The target is an ImmA/IrrE family metallo-endopeptidase from Comamonadaceae.

Target sequence: MTPTSEPYQLRGHIVPPRRVVDIRDAAEGVRSFLKLPDGKVDLEPFLESLSQYGLTVDVVEDDDFTLMMAGVEAVCIPETATIMLTSQTYQAARRNDPRTRFTIFHELGHFMLQHTKTLPRKNVEAKAYIDSEWQADQFAAEMTMPLKVMQARSLLTAATVAAFFGVSIPAAEYRLRQLRRQKAL

Starting binder: MDEIFEEIAREYEERFKKFIKVIEDFLKKNESSDSGSSESTEEIKDFIAFLKHMYDLGMKAFKREEQ

This is the structural model for those sequences.
């Protein structure tokens, strides 16, 4: 029986099409280029290291107008190679907070996948693989919980995944369900 | 639908030029700076090449959707 597809609702903007395999390849390339460790990445030195490549990490006040009006704690501005964080979010990163880890790699995804803003289009059938927000979420999952590391170390439960990568139990559960649906595990 | 994706791809190309210029300008500052090193300069060049490769893949993907 062929499932009936539901209409997809665009969460971000239209970007170059990238499916899971494309994003996994990109994340593997970025991890290799940045020489990231197999396990949890120490977030403060990681954020500091981004300036070597011309990325600006801009820590702003918690009541910053731009972030407050957008209702977010972090934003990537790819056109200026800037990642903006609230002070509270930066302090959470210094403590290697699991939710902040995902947020940081989500914003890095907008930069690495070059999610420069395009004009909205009503007459394009939206799909996840052209959606900047879906792609950034997928990128963050691949960066924080790389499949090859999970396979090589037999990280097959939410508890072992969360402990090894420094991610939350719900994030690890979602990752495992996703990978099993893909038949990657 | 081909015309819509062509418009989006042209828009993306225009914005990519601004995106990559930021990093290319950073490279130039690093090359002319006493604080810049040949190793850091080469790493930035490799990063630019990586970003351009990702851009080329994205543009090819847009063309596949046009067809």
């Amino acid at each position: 029986m062929t499932p009936t597809s539901e209409p997809y609702q665009l969460r971000g903007h239209i970007v170059p099409p990238r499916r899971v395999v494309d994003i996994r390849d990109a994340a593997e390339g970025v991890r290799s280029f940045l020489k990231l460790p197999d396990g949890k990445v120490d977030l403060e030195p990681f954020l500091e290291s981004l300036s070597q490549y011309g990325l600006t990490v801009d820590v702003v006040e918690d009541d910053d107008f731009t972030l407050m009006m957008a209702g977010v704690e972090a934003v990537c501005i790819p056109e200026t190679a800037t990642i903006m964080l609230t002070s509270q979010t930066y302090q959470a990163a210094r403590r290697n907070d699991p939710r902040t880890r995902f947020t940081i790699f989500h914003e890095l995804g907008h930069f690495m996948l070059q999610h420069t803003k395009t004009l909205p289009r009503k007459n394009v059938e939206a799909k996840a693989y052209i959606d900047s927000e879906w792609q950034a979420d997928q990128f963050a999952a691949e960066m924080t919980m790389p499949l090859k590391v999970m396979q090589a170390r037999s990280l097959l439960t939410a508890a072992t995944v969360a402990a090894f990568f420094g991610v939350s139990i719900p994030a690890a559960e979602y990752r495992l369900r996703q990978l099993r649906r893909q038949k990657a595990l | 639908m081909d015309e819509i994706f062509e418009e989006i791809a042209r828009e993306y190309e225009e914005r990519f030029k601004k995106f990559i210029k930021v990093i290319e300008d950073f490279l130039k500052k690093n090359e002319s700076s006493d604080s810049g090193s040949s190793e850091s300069t080469e790493e930035i060049k490799d990063f630019i090449a990586f970003l351009k490769h990702m851009y080329d893949l994205g543009m090819k993907a847009f063309k596949r959707e046009e067809q």

All structures and binding changes described here were predicted computationally, not measured.

## Mutant 1: Tyr12His

Binder Tyr12 lay against target Pro16 and hydrogen-bonded to the side chain and backbone of Gln114. Tyr12His left the predicted grip about as it was, and was not kept. Histidine retained the packing and the backbone bond, suggesting that the other bond mattered little.

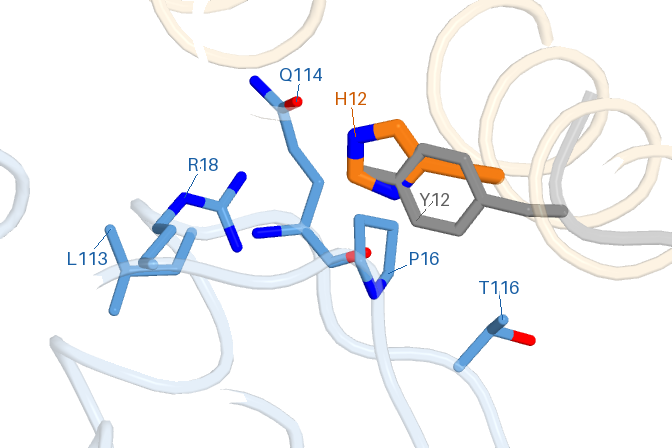
Tyr12His near target Pro16 and Gln114, with the old side chain gray, the new one orange and target residues blue. These views use one predicted model apiece and draw its polar contacts as dashes; only those that persist from model to model count as bonds in the text.

## Mutant 2: Phe19Ala, Leu51Ala

Binder Phe19 contacted target Pro78, Phe111, Gln114 and Thr116, while Leu51 made a backbone hydrogen bond to Gln114. Phe19Ala with Leu51Ala lost predicted affinity and was dropped. Ala19 only grazed the target and Ala51 had no lasting contact, so these small side chains probably left the interface underfilled.

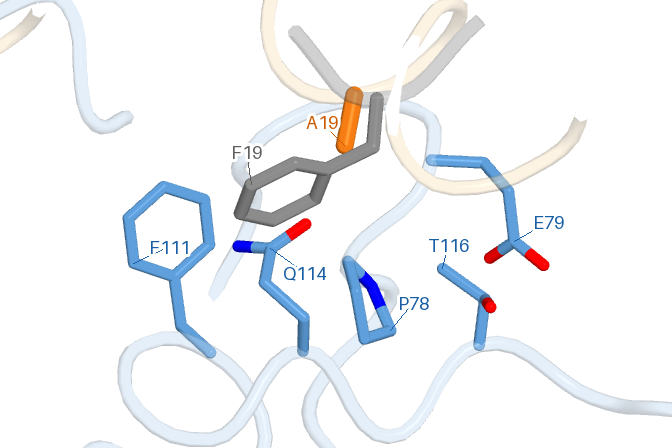
Phe19Ala beside target Pro78, Phe111 and Gln114.

## Mutant 3: Phe19Ile

Phe19Ile changed the same binder ring by target Pro78 and Phe111. The predicted outcome was a gain, and this became the working design. Isoleucine kept both contacts and Gln114, trading Thr116 for Glu79, while binder Leu51 now reached Phe111. A compact, branched hydrophobe may fit here better than a ring.

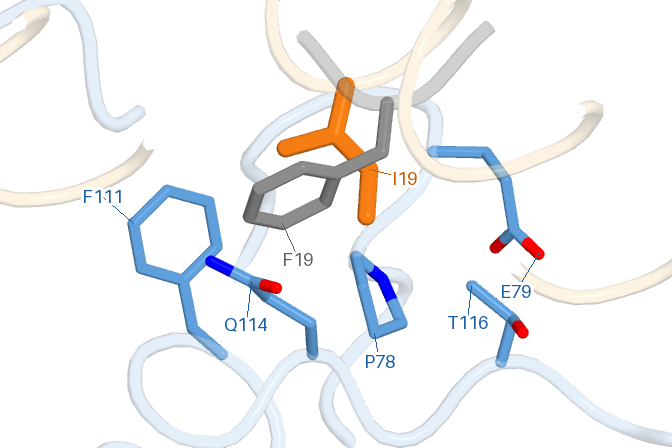
Phe19Ile among target Pro78, Glu79, Phe111 and Gln114.

## Mutant 4: Ile23Leu, Glu43Arg

Binder Ile23 rested on target Gly54, and Glu43 formed a salt bridge with Lys35 and a hydrogen bond with Tyr53. Together, Ile23Leu and Glu43Arg appeared to favor binding in the model, and both were carried forward. Leu23 stayed on Gly54, while Arg43 hydrogen-bonded to target Gln52 and lay along Gln52 and Tyr53. Arginine's long side chain may have repaid the lost salt bridge, though neither substitution was tested alone.

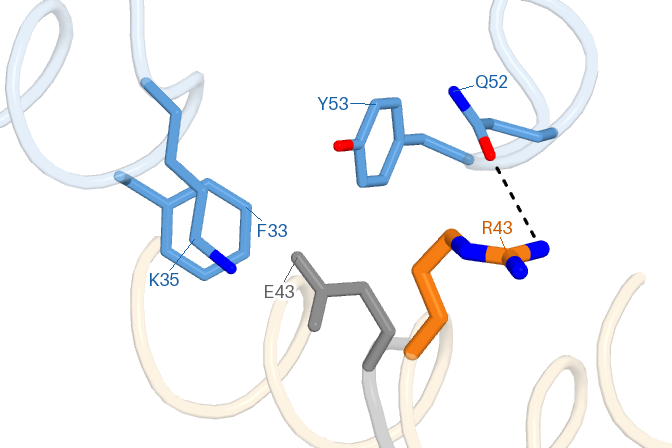
Glu43Arg near target Lys35, Gln52 and Tyr53.

## Mutant 5: Val22Thr

Binder Val22 touched target Thr80. Val22Thr left the modelled grip essentially unchanged and was not adopted. Threonine, similar in shape, kept that contact and hydrogen-bonded to the backbone of target Glu79. The new bond may only have offset the cost of taking a hydroxyl out of water.

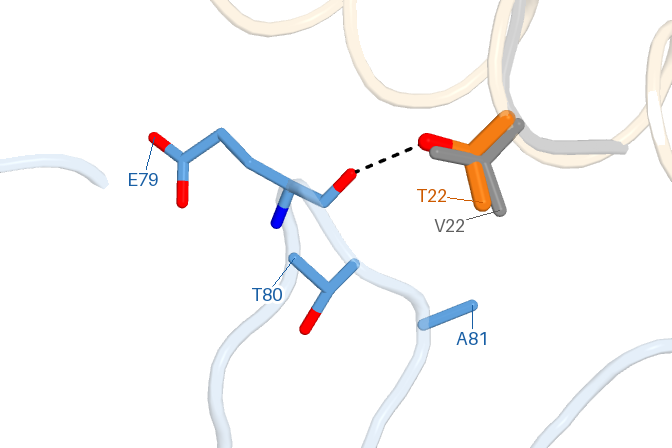
Val22Thr beside target Glu79 and Thr80.

## Mutant 6: Met54Leu, Glu65Tyr

Binder Met54 contacted target Ala26, Val30 and Met112, while Glu65 touched Pro17 and paired with Arg19. Met54Leu with Glu65Tyr lowered predicted affinity and was set aside. Leu54 no longer reached Val30, and Tyr65 gave up the salt bridge, lying against target Pro17, Tyr129 and Ile130. Binder Arg64 also lost its bridge to target Asp22. Poorer packing or lost charge pairs could be responsible.

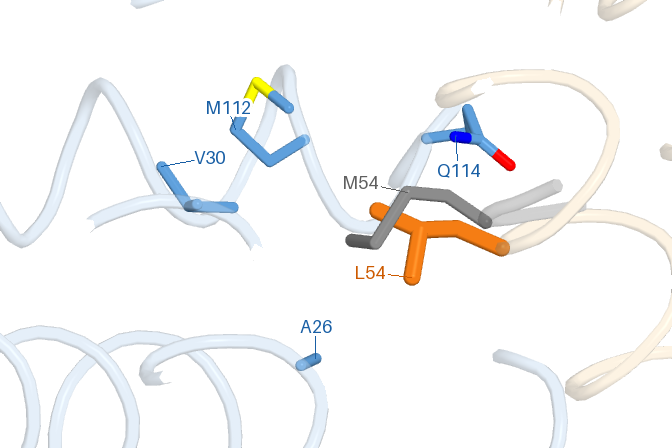
Met54Leu near target Ala26, Val30 and Met112.

## Mutant 7: Val22Ile, Leu23Asp, Phe47Glu

Binder Val22 and Leu23 touched target Thr80 and Gly54, respectively, and Phe47 nestled among Phe33, Tyr53, Leu55, Phe111 and Met112. For Val22Ile, Leu23Asp and Phe47Glu, the predicted result was a large loss, and the working design stood. No reliable bound structure emerged. Burying carboxylates against a mostly nonpolar surface is costly, which offers a plausible explanation.

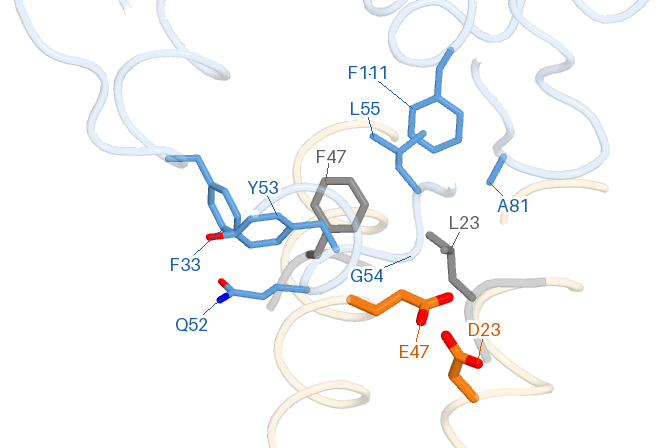
Phe47Glu and Leu23Asp with target Phe33, Tyr53, Gly54 and Phe111.

## Mutant 8: Phe26Leu, Asp46Leu, Phe50Val

Binder Phe26 covered target Gln52, Tyr53 and Gly54, Asp46 touched Phe33, and Phe50 spanned Gly29, Val30 and Phe33. Phe26Leu, Asp46Leu and Phe50Val together were predicted to disfavor binding strongly and were discarded. Leu26 reached only Gly54, and Leu46 and Val50 only Phe33. Glycine leaves open surface that a broad ring can cover, and the smaller replacements at 26 and 50 probably covered too little.

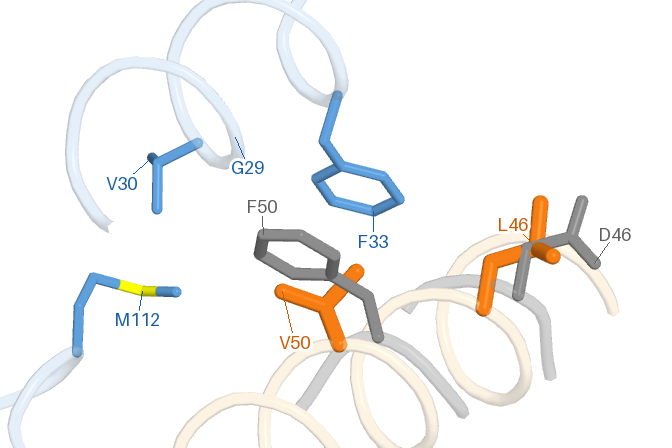
Phe50Val and Asp46Leu near target Gly29, Val30 and Phe33.

## Mutant 9: Ile8Leu, Arg43Tyr, Phe47Glu

Binder Ile8 touched target Pro16, Arg43 engaged Gln52 and Tyr53, and Phe47 occupied its hydrophobic pocket. Ile8Leu, Arg43Tyr and Phe47Glu greatly loosened the predicted grip and were not kept. The model could not place the binder with confidence. Phe47Glu, shared with mutant 7, was the likeliest cause, although it was never isolated.

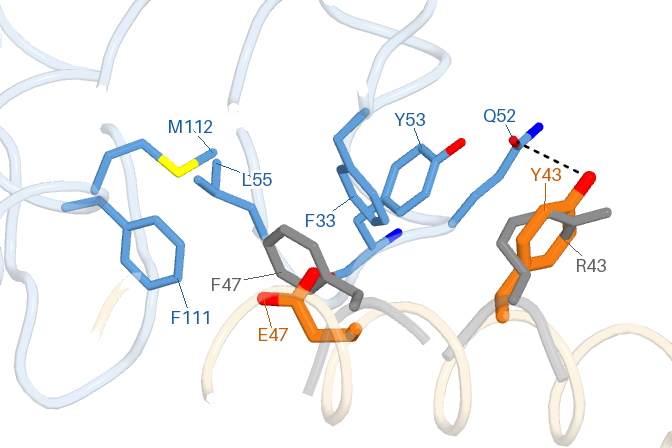
Phe47Glu and Arg43Tyr with target Phe33, Gln52, Tyr53 and Phe111.

## Mutant 10: Phe26Ala, Arg43Tyr, Phe47Tyr

Binder Phe26, Arg43 and Phe47 all contacted target Tyr53. The combination of Phe26Ala, Arg43Tyr and Phe47Tyr showed a steep fall in predicted affinity and was dropped. The binding position was too uncertain to interpret, but disturbing so much of the packing around Tyr53 may have removed an anchor.

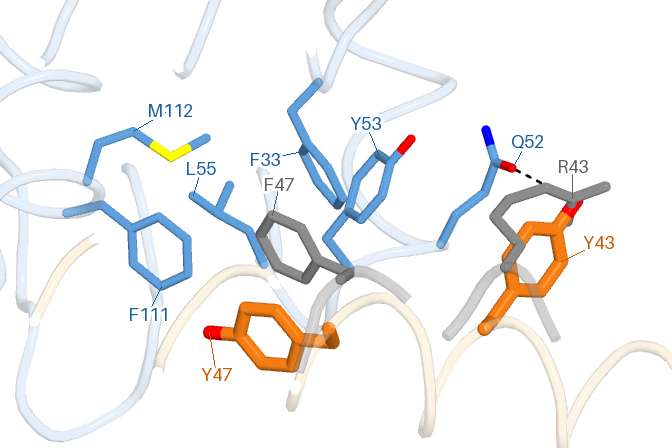
Phe47Tyr and Arg43Tyr around target Phe33, Gln52, Tyr53 and Phe111.

## Mutant 11: Met1Ser

Binder Met1, at the amino terminus, had no persistent target contact. Against the working design, Met1Ser was predicted to be a wash and was not adopted. Serine also stayed clear of the target, which probably explains the indifference.

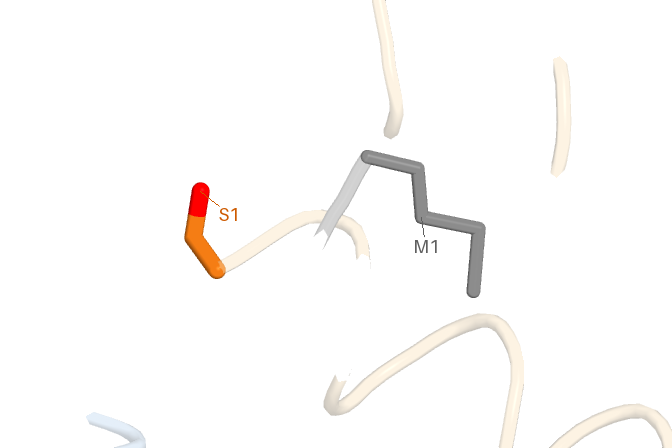
Met1Ser, with the old binder overlaid on the new pose and no target residue near enough to draw.

## Mutant 12: Ile4Val, Met54Ala

Binder Ile4 touched target Asn123 and Val124, while Met54 lay across Ala26, Val30 and Met112. Ile4Val with Met54Ala appeared to disfavor binding in the model and was set aside. Val4 still reached Val124 and picked up Arg121, but Ala54 made no stable contact. As in mutant 6, shortening the methionine may have cost useful hydrophobic packing.

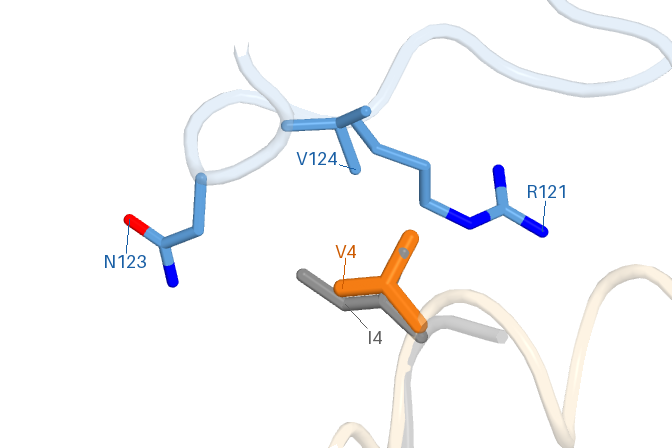
Ile4Val near target Arg121, Asn123 and Val124.

## Mutant 13: Ile8Met, Phe47Tyr

Binder Ile8 rested on target Pro16, and Phe47 sat in the pocket lined by Phe33 and Phe111. Ile8Met with Phe47Tyr weakened the predicted grip and was not kept. The binder shifted, with Met8 touching target Val15 and Pro16. Tyr47 contacted target Gly54, Leu55, Pro78 and Ala81 and hydrogen-bonded to the Pro78 backbone. Its hydroxyl may have been unwelcome in the original pocket.

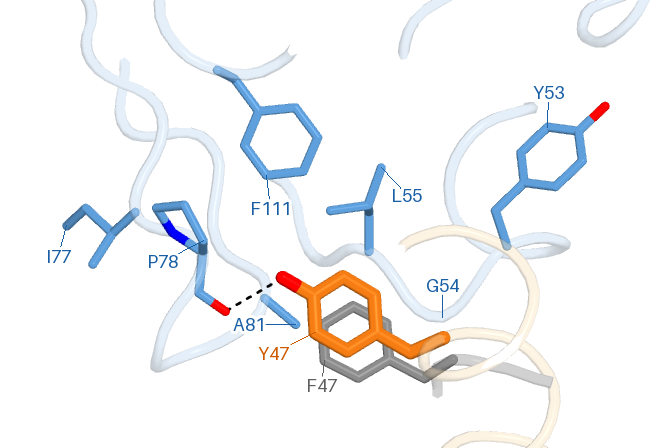
Phe47Tyr near target Gly54, Leu55, Pro78 and Ala81, with the old binder overlaid on the new pose.

## Mutant 14: Tyr12Glu, Arg64Val

In the working design, binder Tyr12 packed against target Pro16 and Gln114 and hydrogen-bonded to Arg18 and Gln114. Binder Arg64 paired with target Asp22, close to the like-charged Arg19. Tyr12Glu with Arg64Val sharply reduced predicted affinity and was discarded. Glu12 kept Pro16 and bonded to Thr116 but left Gln114, while Val64 had no regular contact. Losing the ring, the salt bridge or both could account for this.

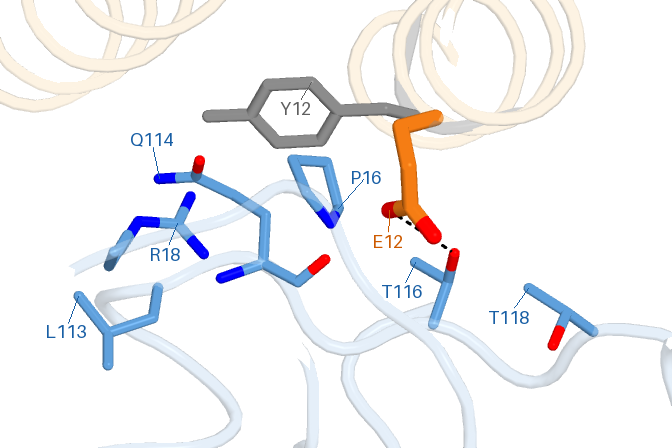
Tyr12Glu near target Pro16, Arg18, Gln114 and Thr116.

## Mutant 15: Phe26Thr, Tyr55Gln

Binder Phe26 lay over target Gln52, Tyr53 and Gly54, whereas Tyr55 only brushed Gln114. The predicted outcome for Phe26Thr with Tyr55Gln was a loss, so the working design stood. Gln55 remained just as marginal, but Thr26 scarcely reached Gly54. This pointed to the missing ring at 26, consistent with mutants 8 and 10.

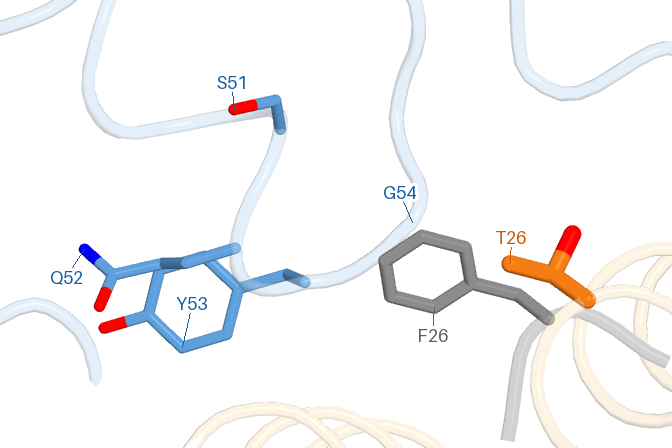
Phe26Thr beside target Gln52, Tyr53 and Gly54.

## Mutant 16: Ile4Val, Tyr12Phe, Phe16His

Binder Ile4 touched target Asn123 and Val124, Tyr12 engaged Pro16, Arg18 and Gln114, and Phe16 leaned on Gln114. Together, Ile4Val, Tyr12Phe and Phe16His were predicted to favor binding, and all were kept. Val4 held on to Val124. Phe12 preserved the packing on Pro16 and Gln114 without the hydrogen bonds, while His16 now bonded to Gln114. Histidine may suit that polar amide better, though the credit could not be divided.

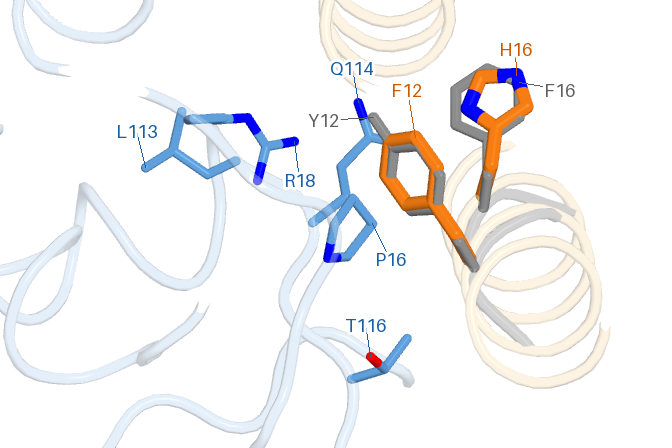
Tyr12Phe and Phe16His near target Pro16, Arg18 and Gln114.

## The final design

Mutant 16 was the best design, predicted to bind far better than the starting binder and with a confidently modelled interface. It carried Ile4Val, Tyr12Phe, Phe16His, Phe19Ile, Ile23Leu and Glu43Arg.

Final binder: MDEVFEEIAREFEERHKKIIKVLEDFLKKNESSDSGSSESTERIKDFIAFLKHMYDLGMKAFKREEQ

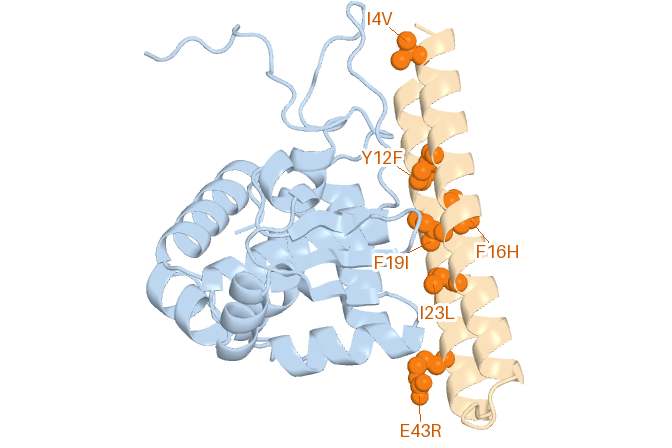
The final complex, with the target pale blue, the binder pale orange and the substituted side chains as orange spheres.

The predictions favored a hydrophobic core, with binder Phe47 among target Phe33, Tyr53, Phe111 and Met112. Around it, they favored broad rings at binder 26 and 50, covering target Gly54 and Gly29, and a long methionine at 54 reaching Val30. The clearest single preference was isoleucine over phenylalanine at binder 19, against target Pro78 and Phe111. The other preferences were inferred largely from combined substitutions.

Near target Pro16 and Gln114, the predictions favored a ring at binder 12, with no need for a hydroxyl, and a hydrogen-bonding histidine at 16. At the edges, the best design placed binder Arg43 on target Gln52, and paired binder Arg64 and Glu65 with target Asp22 and Arg19. Binder positions 1 and 22 tolerated small polar residues. The changes to avoid, as predicted, were a charge or hydroxyl at 47, acids at 12 or 23, alanine at 19, and smaller side chains at 26, 50 or 54.